The binder covers a mostly helical surface of an ABM domain-containing protein from Pseudomonadaceae, where alanine, leucine, proline and methionine side chains lie among charged ones. The binder is an antibody Fv.

Target: MNQAVRVVALLQAREGRAAEVERLLLACVQPSRAEDGCLSYVLHRSLDEAGRFVFVERWADRDAIERHRRMPHYRAMADAVADLLADRQVFLLEELPAASLSPVDPEPTRPHEE

Starting design: VH: QVQLQESGPGLVKPSETLSLTCTVSGFSVSDYSNHWVRQAPGKGLEWLGVIEDDGDTSYNTPFTSRLTISVDTSKNQFSLKLSSVTAADTAVYYCARRGSGAFDHWGQGTLVTVSS VL: EIVLTQSPDFQSVTPKEKVTITCRASQSIYVFLHWYQQKPDQSPKLLIKHAITLESGIPSRFSGSGSGTDFTLTINSLEAEDAATYYCQQNYEKPWTFGQGTKLEIK

Predicted structure:
């Protein structure tokens, strides 16, 4: 089973540039969703911090993310916002399955081997 | 304070190589994508190619076999060489910087005439 | 390659008139279209970036609109100094391309 990769990108617009940044980031959403290997691609605005934007993304694998970063819409957006952002952080993430913490035997007369 | 200026010979013979240099000030050539654009007399603007801030190059399709764009960071310059020129290559040649996706600063342009 | 088609090619205009120039892209370029002004014997000057954003130092009589495939440059009250050729340009996908130009002359 291919391991889906999650991406969280945190972007902070410079003061007074939030509306411009938002419009440019939104232009990237539809073309990104149309890419092979894009499972989800959602832009969010922070409720707490003015000018804070967050992409939450899911990709089929790392190759899909690599292809995404070479796409015209990604490069056009990245170039357009480069001097409008005060900060940008990108996290590639692997989901930690909670099932690995479930009890193995509900009747623990003796433990499973550890 | 940002400035770009083209320099090079204004006359080139057919079949020879057109060579131009763009000298920049107010920014480092290594911090921006730097482009060449030309304009034949009485015609529109034509994008020739780019040298990116990481040194990667891309050329417009008709020029891929004839065009070389290079950079000299120690002199804060980038250059154009166009081989095997014909009269169709007669144009004003501009260097330009790309900032925030657009060509925000241009050189004054230099006319290059290809004449036998 | 993305073709940009401007309309009109040429327009003779009276000062203080409202002028509209259109640019149509052969495919969606979303908002990645820019407008330049070129006066005779001068280099191009950036007016508007990303369809609607006025460049610093450009008079407010200039405005841009549109997205996708259809874009418009508007000059709300034309001044004599606005006599020039106007170009749209896209940087959505290489090769970068320009429209063929729209020449404005003053009557």
């Amino acid at each position: 089973m291919n391991q889906a990769v999650r991406v969280v990108a945190l972007l902070q617009a410079r003061e007074g540039r939030a509306a411009e940044v938002e419009r440019l980031l939104l232009a990237c959403v539809q073309p990104s969703r149309a890419e092979d290997g894009c499972l989800s691609y959602v832009l969010h605005r922070s409720l707490d911090e003015a000018g804070r934007f967050v992409f939450v993304e899911r990709w089929a694998d790392r190759d899909a993310i690599e292809r995404h970063r070479r796409m015209p819409h990604y490069r056009a957006m990245a170039d357009a916002v480069a001097d409008l952002l005060a900060d940008r952080q990108v996290f590639l993430l692997e989901e930690l399955p909670a099932a690995s913490l479930s009890p193995v035997d509900p009747e623990p007369t003796r433990p499973h081997e550890e | 304070q940002v400035q770009l200026q083209e320099s090079g010979p204004g006359l080139v013979k057919p079949s020879e190589t057109l060579s131009l240099t763009c000298t920049v000030s107010g920014f480092s050539v290594s911090d921006y994508s730097n482009h060449w654009v030309r304009q034949a007399p009485g015609k529109g603007l034509e994008w020739l190619g780019v040298i990116e801030d990481d040194g990667d190059t891309s050329y417009n399709t008709p020029f891929t076999s004839r065009l070389t764009i290079s950079v000299d960071t120690s002199k804060n310059q980038f250059s154009l060489k166009l081989s095997s020129v014909t009269a169709a290559d007669t144009a004003v040649y501009y260097c330009a910087r790309r900032g925030s996706g657009a060509f925000d600063h241009w050189g004054q342009g230099t006319l290059v005439t290809v004449s036998s | 390659e993305i073709v940009l088609t401007q309309s009109p090619d040429f327009q003779s205009v009276t000062p203080k008139e409202k002028v509209t120039i259109t640019c149509r892209a052969s495919q969606s370029i979303y908002v990645f279209l820019h407008w330049y002004q070129q006066k005779p014997d001068q280099s191009p000057k950036l007016l508007i970036k990303h369809a609607i954003t006025l460049e610093s130092g450009i008079p407010s009589r200039f405005s841009g609109s549109g997205s996708g495939t259809d874009f418009t440059l508007t000059i709300n009250s034309l001044e004599a100094e606005d006599a020039a050729t106007y170009y749209c340009q896209q940087n959505y996908e290489k090769p970068w391309t320009f429209g063929q130009g729209t020449k404005l002359e003053i009557k």

All structures and changes in binding described here come from computer prediction, and none from laboratory measurement. Binder residues carry H: or L: for the heavy or light chain, and target residues have no prefix. Numbering is sequential along each chain. Each mutant is built from, and compared with, the best design so far, called the reference.

## Mutant 1

Problem: The framework residue L:K49 sits near R17, which is also positively charged. What does L:K49→R do?

Solution: Predicted binding is much stronger, and this mutant becomes the reference. The arginine only grazes E20 and R23. Relief of repulsion from R17 may contribute, but such light contacts hardly explain so large a gain.

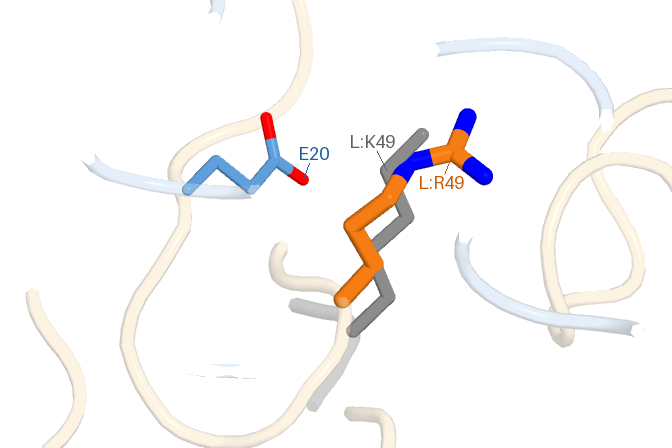
L:K49→R beside E20, with the old side chain gray, the new one orange and target residues blue. Dashes in these pictures mark polar contacts in a single prediction; some don't hold up in repeat predictions, and the text doesn't count them.

## Mutant 2

Problem: H:G99, in CDR-H3, makes only faint contact with D83. How does H:G99→Y fare?

Solution: It ranks far better and is carried forward. The tyrosine hydrogen-bonds to R17 and rests against D83, while neighboring H:S100 gains a hydrogen bond to the A80 backbone and contact with L84. The ring probably fills unused space, and replacing a flexible glycine may also steady the loop.

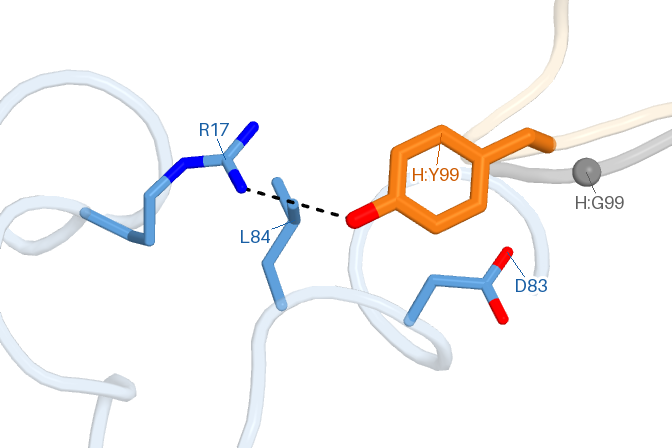
H:G99→Y with R17, D83 and L84.

## Mutant 3

Problem: In the current reference, L:R49 forms a salt bridge with E20. What follows from the reversal L:R49→K?

Solution: The modelled interaction gets much weaker, so arginine stays. Lysine again lies near R17, the salt bridge is gone, and H:S100 loses contact with L84. Positive charge alone seems insufficient, and arginine's longer, forked side chain may reach E20 more easily.

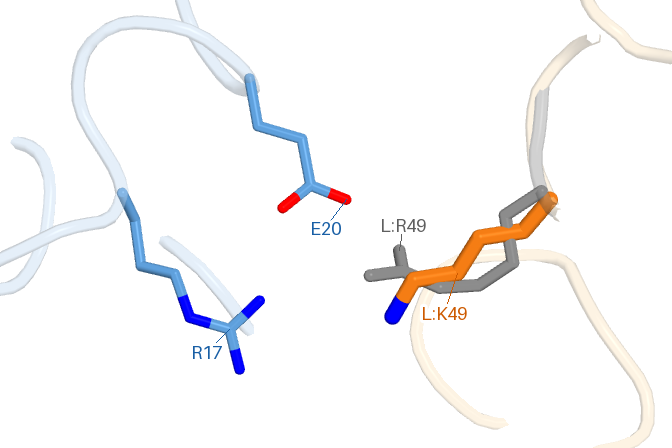
L:R49→K with R17 and E20.

## Mutant 4

Problem: L:F32, in CDR-L1, lies against A76 and M77. What is the effect of L:F32→G?

Solution: The calculation strongly disfavors it. No reliable binding arrangement emerges, so new contacts cannot be described. Removing the ring presumably leaves a hydrophobic patch of the target uncovered.

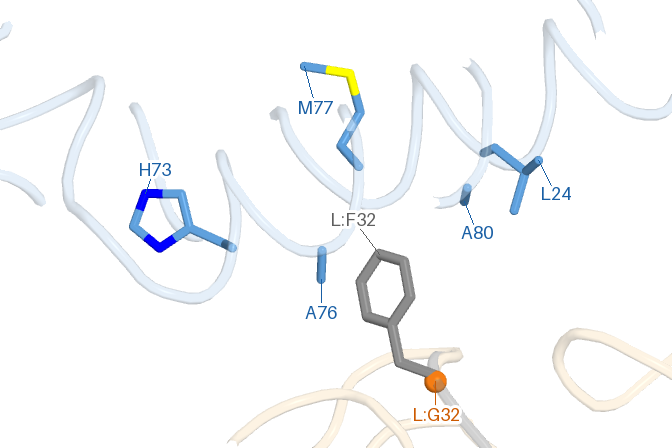
L:F32→G with L24, H73, A76, M77 and A80.

## Mutant 5

Problem: H:S100, in CDR-H3, hydrogen-bonds to the A80 backbone, bonds through its own backbone to D83, and touches L84. How does H:S100→E compare?

Solution: Predicted binding is much weaker. Glutamate keeps the L84 contact and forms a salt bridge with R17, but it approaches the negative E20 and loses both hydrogen bonds. The new charge pair apparently cannot replace serine's close fit.

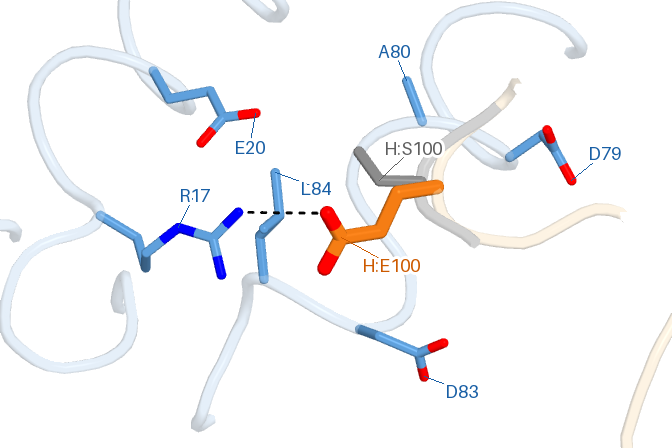
H:S100→E with R17, E20, A80, D83 and L84.

## Mutant 6

Problem: L:H50, in CDR-L2, contacts L24 and A80, and its backbone hydrogen-bonds to R23. What happens with L:H50→W?

Solution: The mutant ranks far worse. Tryptophan retains those interactions and also reaches E20 and L84, so the contacts do not explain the drop. The site may prefer a smaller, more polar ring.

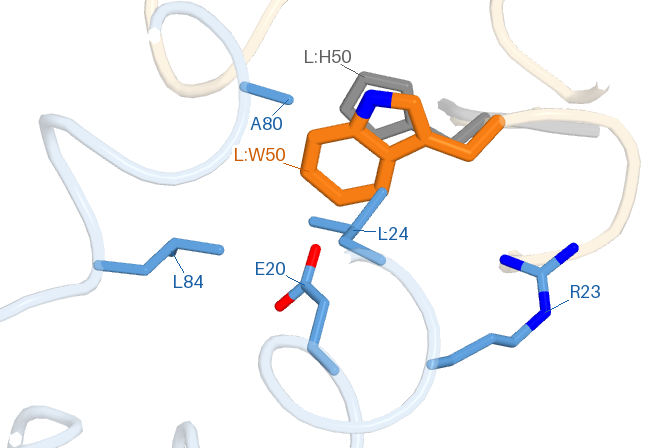
L:H50→W with E20, R23, L24, A80 and L84.

## Mutant 7

Problem: The reference retains H:S100, bonded to A80 and D83 and touching L84. What does H:S100→L do?

Solution: The modelled interaction gets much weaker. Leucine lies against D83 and L84 but makes neither hydrogen bond, and H:R98 loses its packing against D79. Hydrophobic contact seems a poor exchange for the polar bonds.

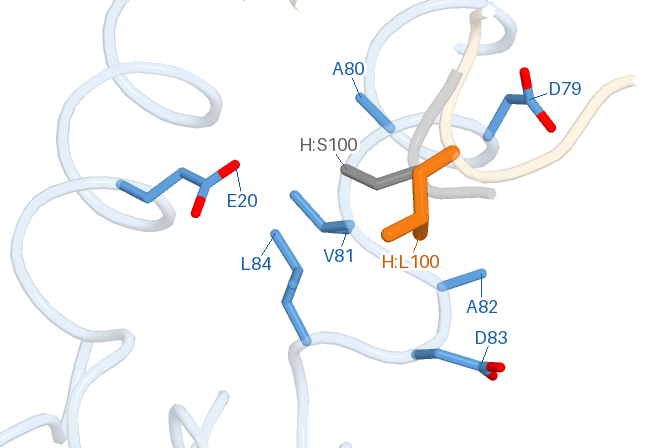
H:S100→L with D79, A80, D83 and L84.

## Mutant 8

Problem: H:S100→F puts an aromatic ring where serine meets A80, D83 and L84. How does it rank?

Solution: It ranks far worse, and the prediction cannot place the binder with confidence. Phenylalanine lacks serine's hydroxyl and may also be too bulky to sit so near the target's backbone.

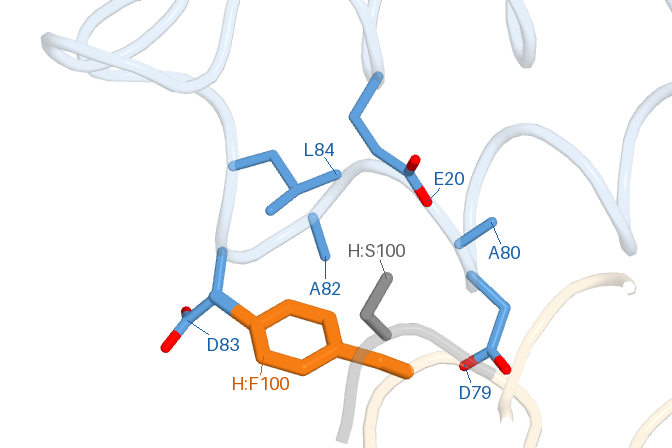
H:S100→F with E20, A80, D83 and L84.

## Mutant 9

Problem: H:S100→N exchanges the serine bonded to A80 and D83 for another neutral, polar residue. What is the result?

Solution: It is strongly disfavored by the calculation. Asparagine touches A80 and hydrogen-bonds to the D83 backbone, but the original bonds and the L84 contact disappear. Hydrogen bonds depend on distance and angle, so serine's exact geometry probably matters more than polarity alone.

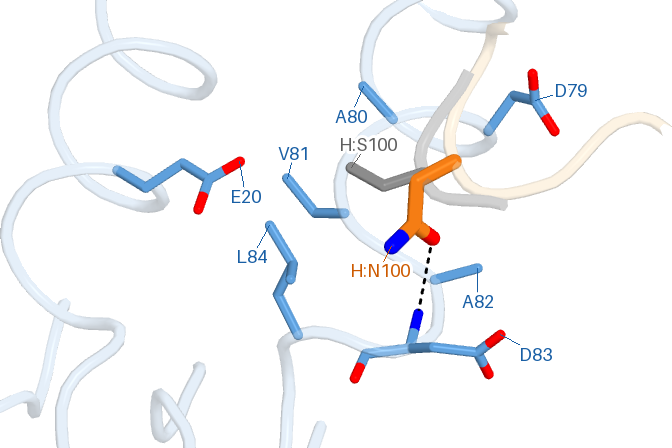
H:S100→N with A80, D83 and L84.

## Mutant 10

Problem: L:V31, in CDR-L1, rests against R23. What does L:V31→I change?

Solution: Predicted binding is stronger, and this becomes the reference. Isoleucine keeps R23 and adds L24 and A27. Elsewhere, H:Y99 gains contact with L84 while L:H50 loses A80. The extra carbon likely fills a small hydrophobic gap against the helix.

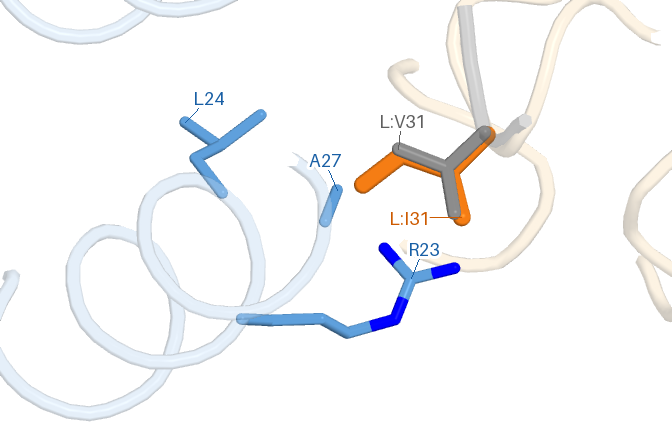
L:V31→I with R23, L24 and A27.

## Mutant 11

Problem: In the new reference, H:S100 still bonds to A80 and D83 and touches L84. How does H:S100→R fare?

Solution: It ranks far worse. Arginine touches L84 and pairs with E20, but comes near the positive R17. H:Y99 loses L84, although it gains a hydrogen bond to D83, the H:G101 backbone bonds to D79, and L:H50 regains A80. Losing serine's two bonds is again the likely cost, and either charge at this position meets a like charge on the target.

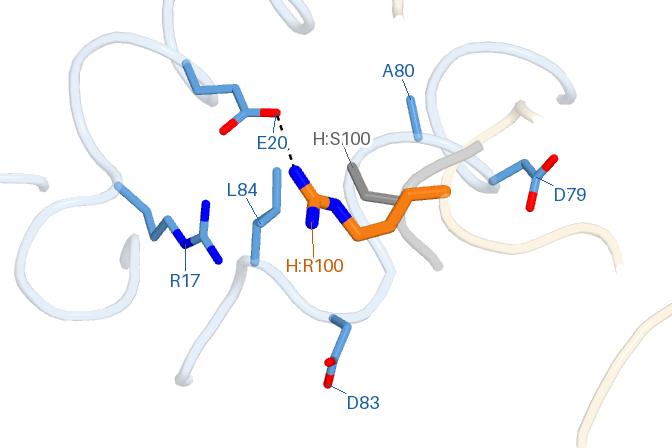
H:S100→R with R17, E20, A80, D83 and L84.

## Mutant 12

Problem: L:H50 now touches L24 and keeps its backbone bond to R23. What is the effect of L:H50→F?

Solution: Predicted binding is much weaker. Phenylalanine preserves both interactions and adds A80, while H:Y99 loses L84. These small shifts do not readily explain the result. Taken with tryptophan, it suggests that histidine's compact size or ring nitrogens matter.

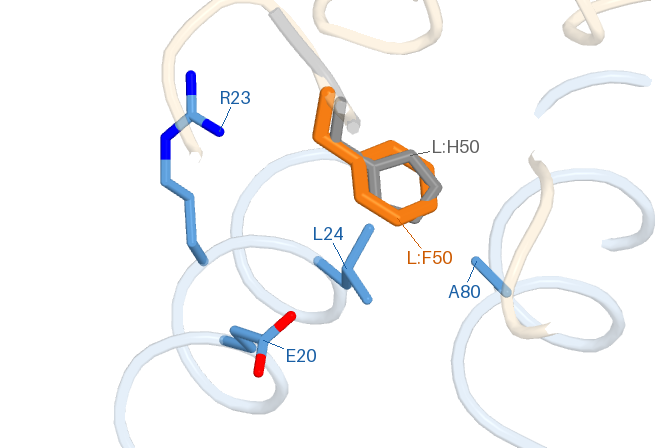
L:H50→F with E20, R23, L24 and A80.

## Mutant 13

Problem: L:T53, in CDR-L2, lightly brushes E20 and R23. What happens with L:T53→K?

Solution: The modelled interaction gets weaker. Lysine only skims E20, forming no salt bridge, and H:Y99 loses L84. The cause is uncertain, but placing a flexible charge near an opposite one does not ensure that they pair.

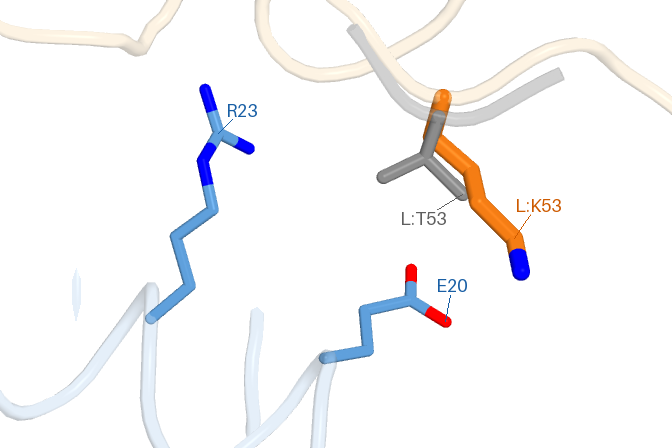
L:T53→K with E20 and R23.

## Mutant 14

Problem: L:I52, also in CDR-L2, lies against R23. How does L:I52→E compare?

Solution: It ranks about the same, and the reference keeps isoleucine. Glutamate maintains the contact and adds a salt bridge with R23. The cost of drawing charged groups away from water may offset their attraction.

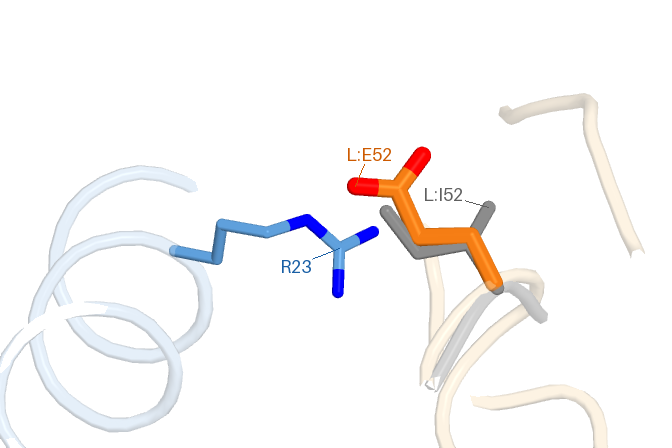
L:I52→E with R23.

## Mutant 15

Problem: H:R98, in CDR-H3, forms a salt bridge with D79. What does H:R98→Q do?

Solution: Predicted binding is essentially unchanged, and the mutation is not kept. Glutamine makes only slight contact with D79 and D83. Meanwhile H:Y32 meets D83, H:G101 and D79 form a hydrogen bond between their backbones, and L:H50 regains A80. Either these contacts compensate or the salt bridge contributes little.

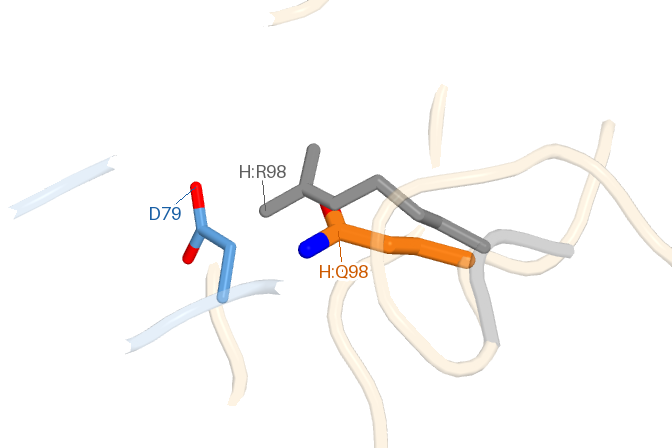
H:R98→Q with D79.

## The resulting design

The best design is mutant 10, which carries H:G99→Y + L:V31→I + L:K49→R. It ranks far better than the starting design, and its interface is predicted with confidence.

Final design: VH: QVQLQESGPGLVKPSETLSLTCTVSGFSVSDYSNHWVRQAPGKGLEWLGVIEDDGDTSYNTPFTSRLTISVDTSKNQFSLKLSSVTAADTAVYYCARRYSGAFDHWGQGTLVTVSS VL: EIVLTQSPDFQSVTPKEKVTITCRASQSIYIFLHWYQQKPDQSPKLLIRHAITLESGIPSRFSGSGSGTDFTLTINSLEAEDAATYYCQQNYEKPWTFGQGTKLEIK

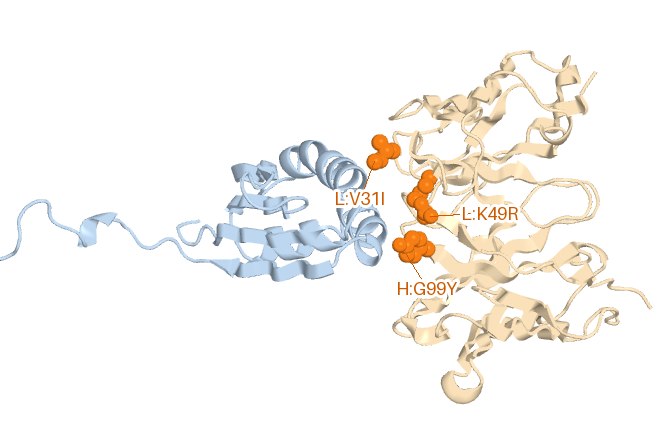
The final complex, with the target pale blue, the binder pale orange and side chains that differ from the start as orange spheres.

On this target, the predictions favor a CDR-H3 with tyrosine at H:99, spanning R17, D83 and L84, and a small serine at H:100, hydrogen-bonded to A80 and D83. In the light chain they favor arginine at L:49 near E20, histidine at L:50 against L24, and hydrophobic cover from L:I31 and L:F32 over L24, A27, A76 and M77. L:Y30 also contacts P31, and L:Y92 and L:E93 meet the P72 region, but their preferences are untested.

The calculation disfavors longer side chains at H:100, whether charged, polar or hydrophobic. It also disfavors tryptophan or phenylalanine at L:50, glycine at L:32, and lysine at L:49 or L:53. Glutamate at L:52 and glutamine at H:98 are tolerated, so gaining or losing a salt bridge is by itself a poor guide to predicted binding on this surface.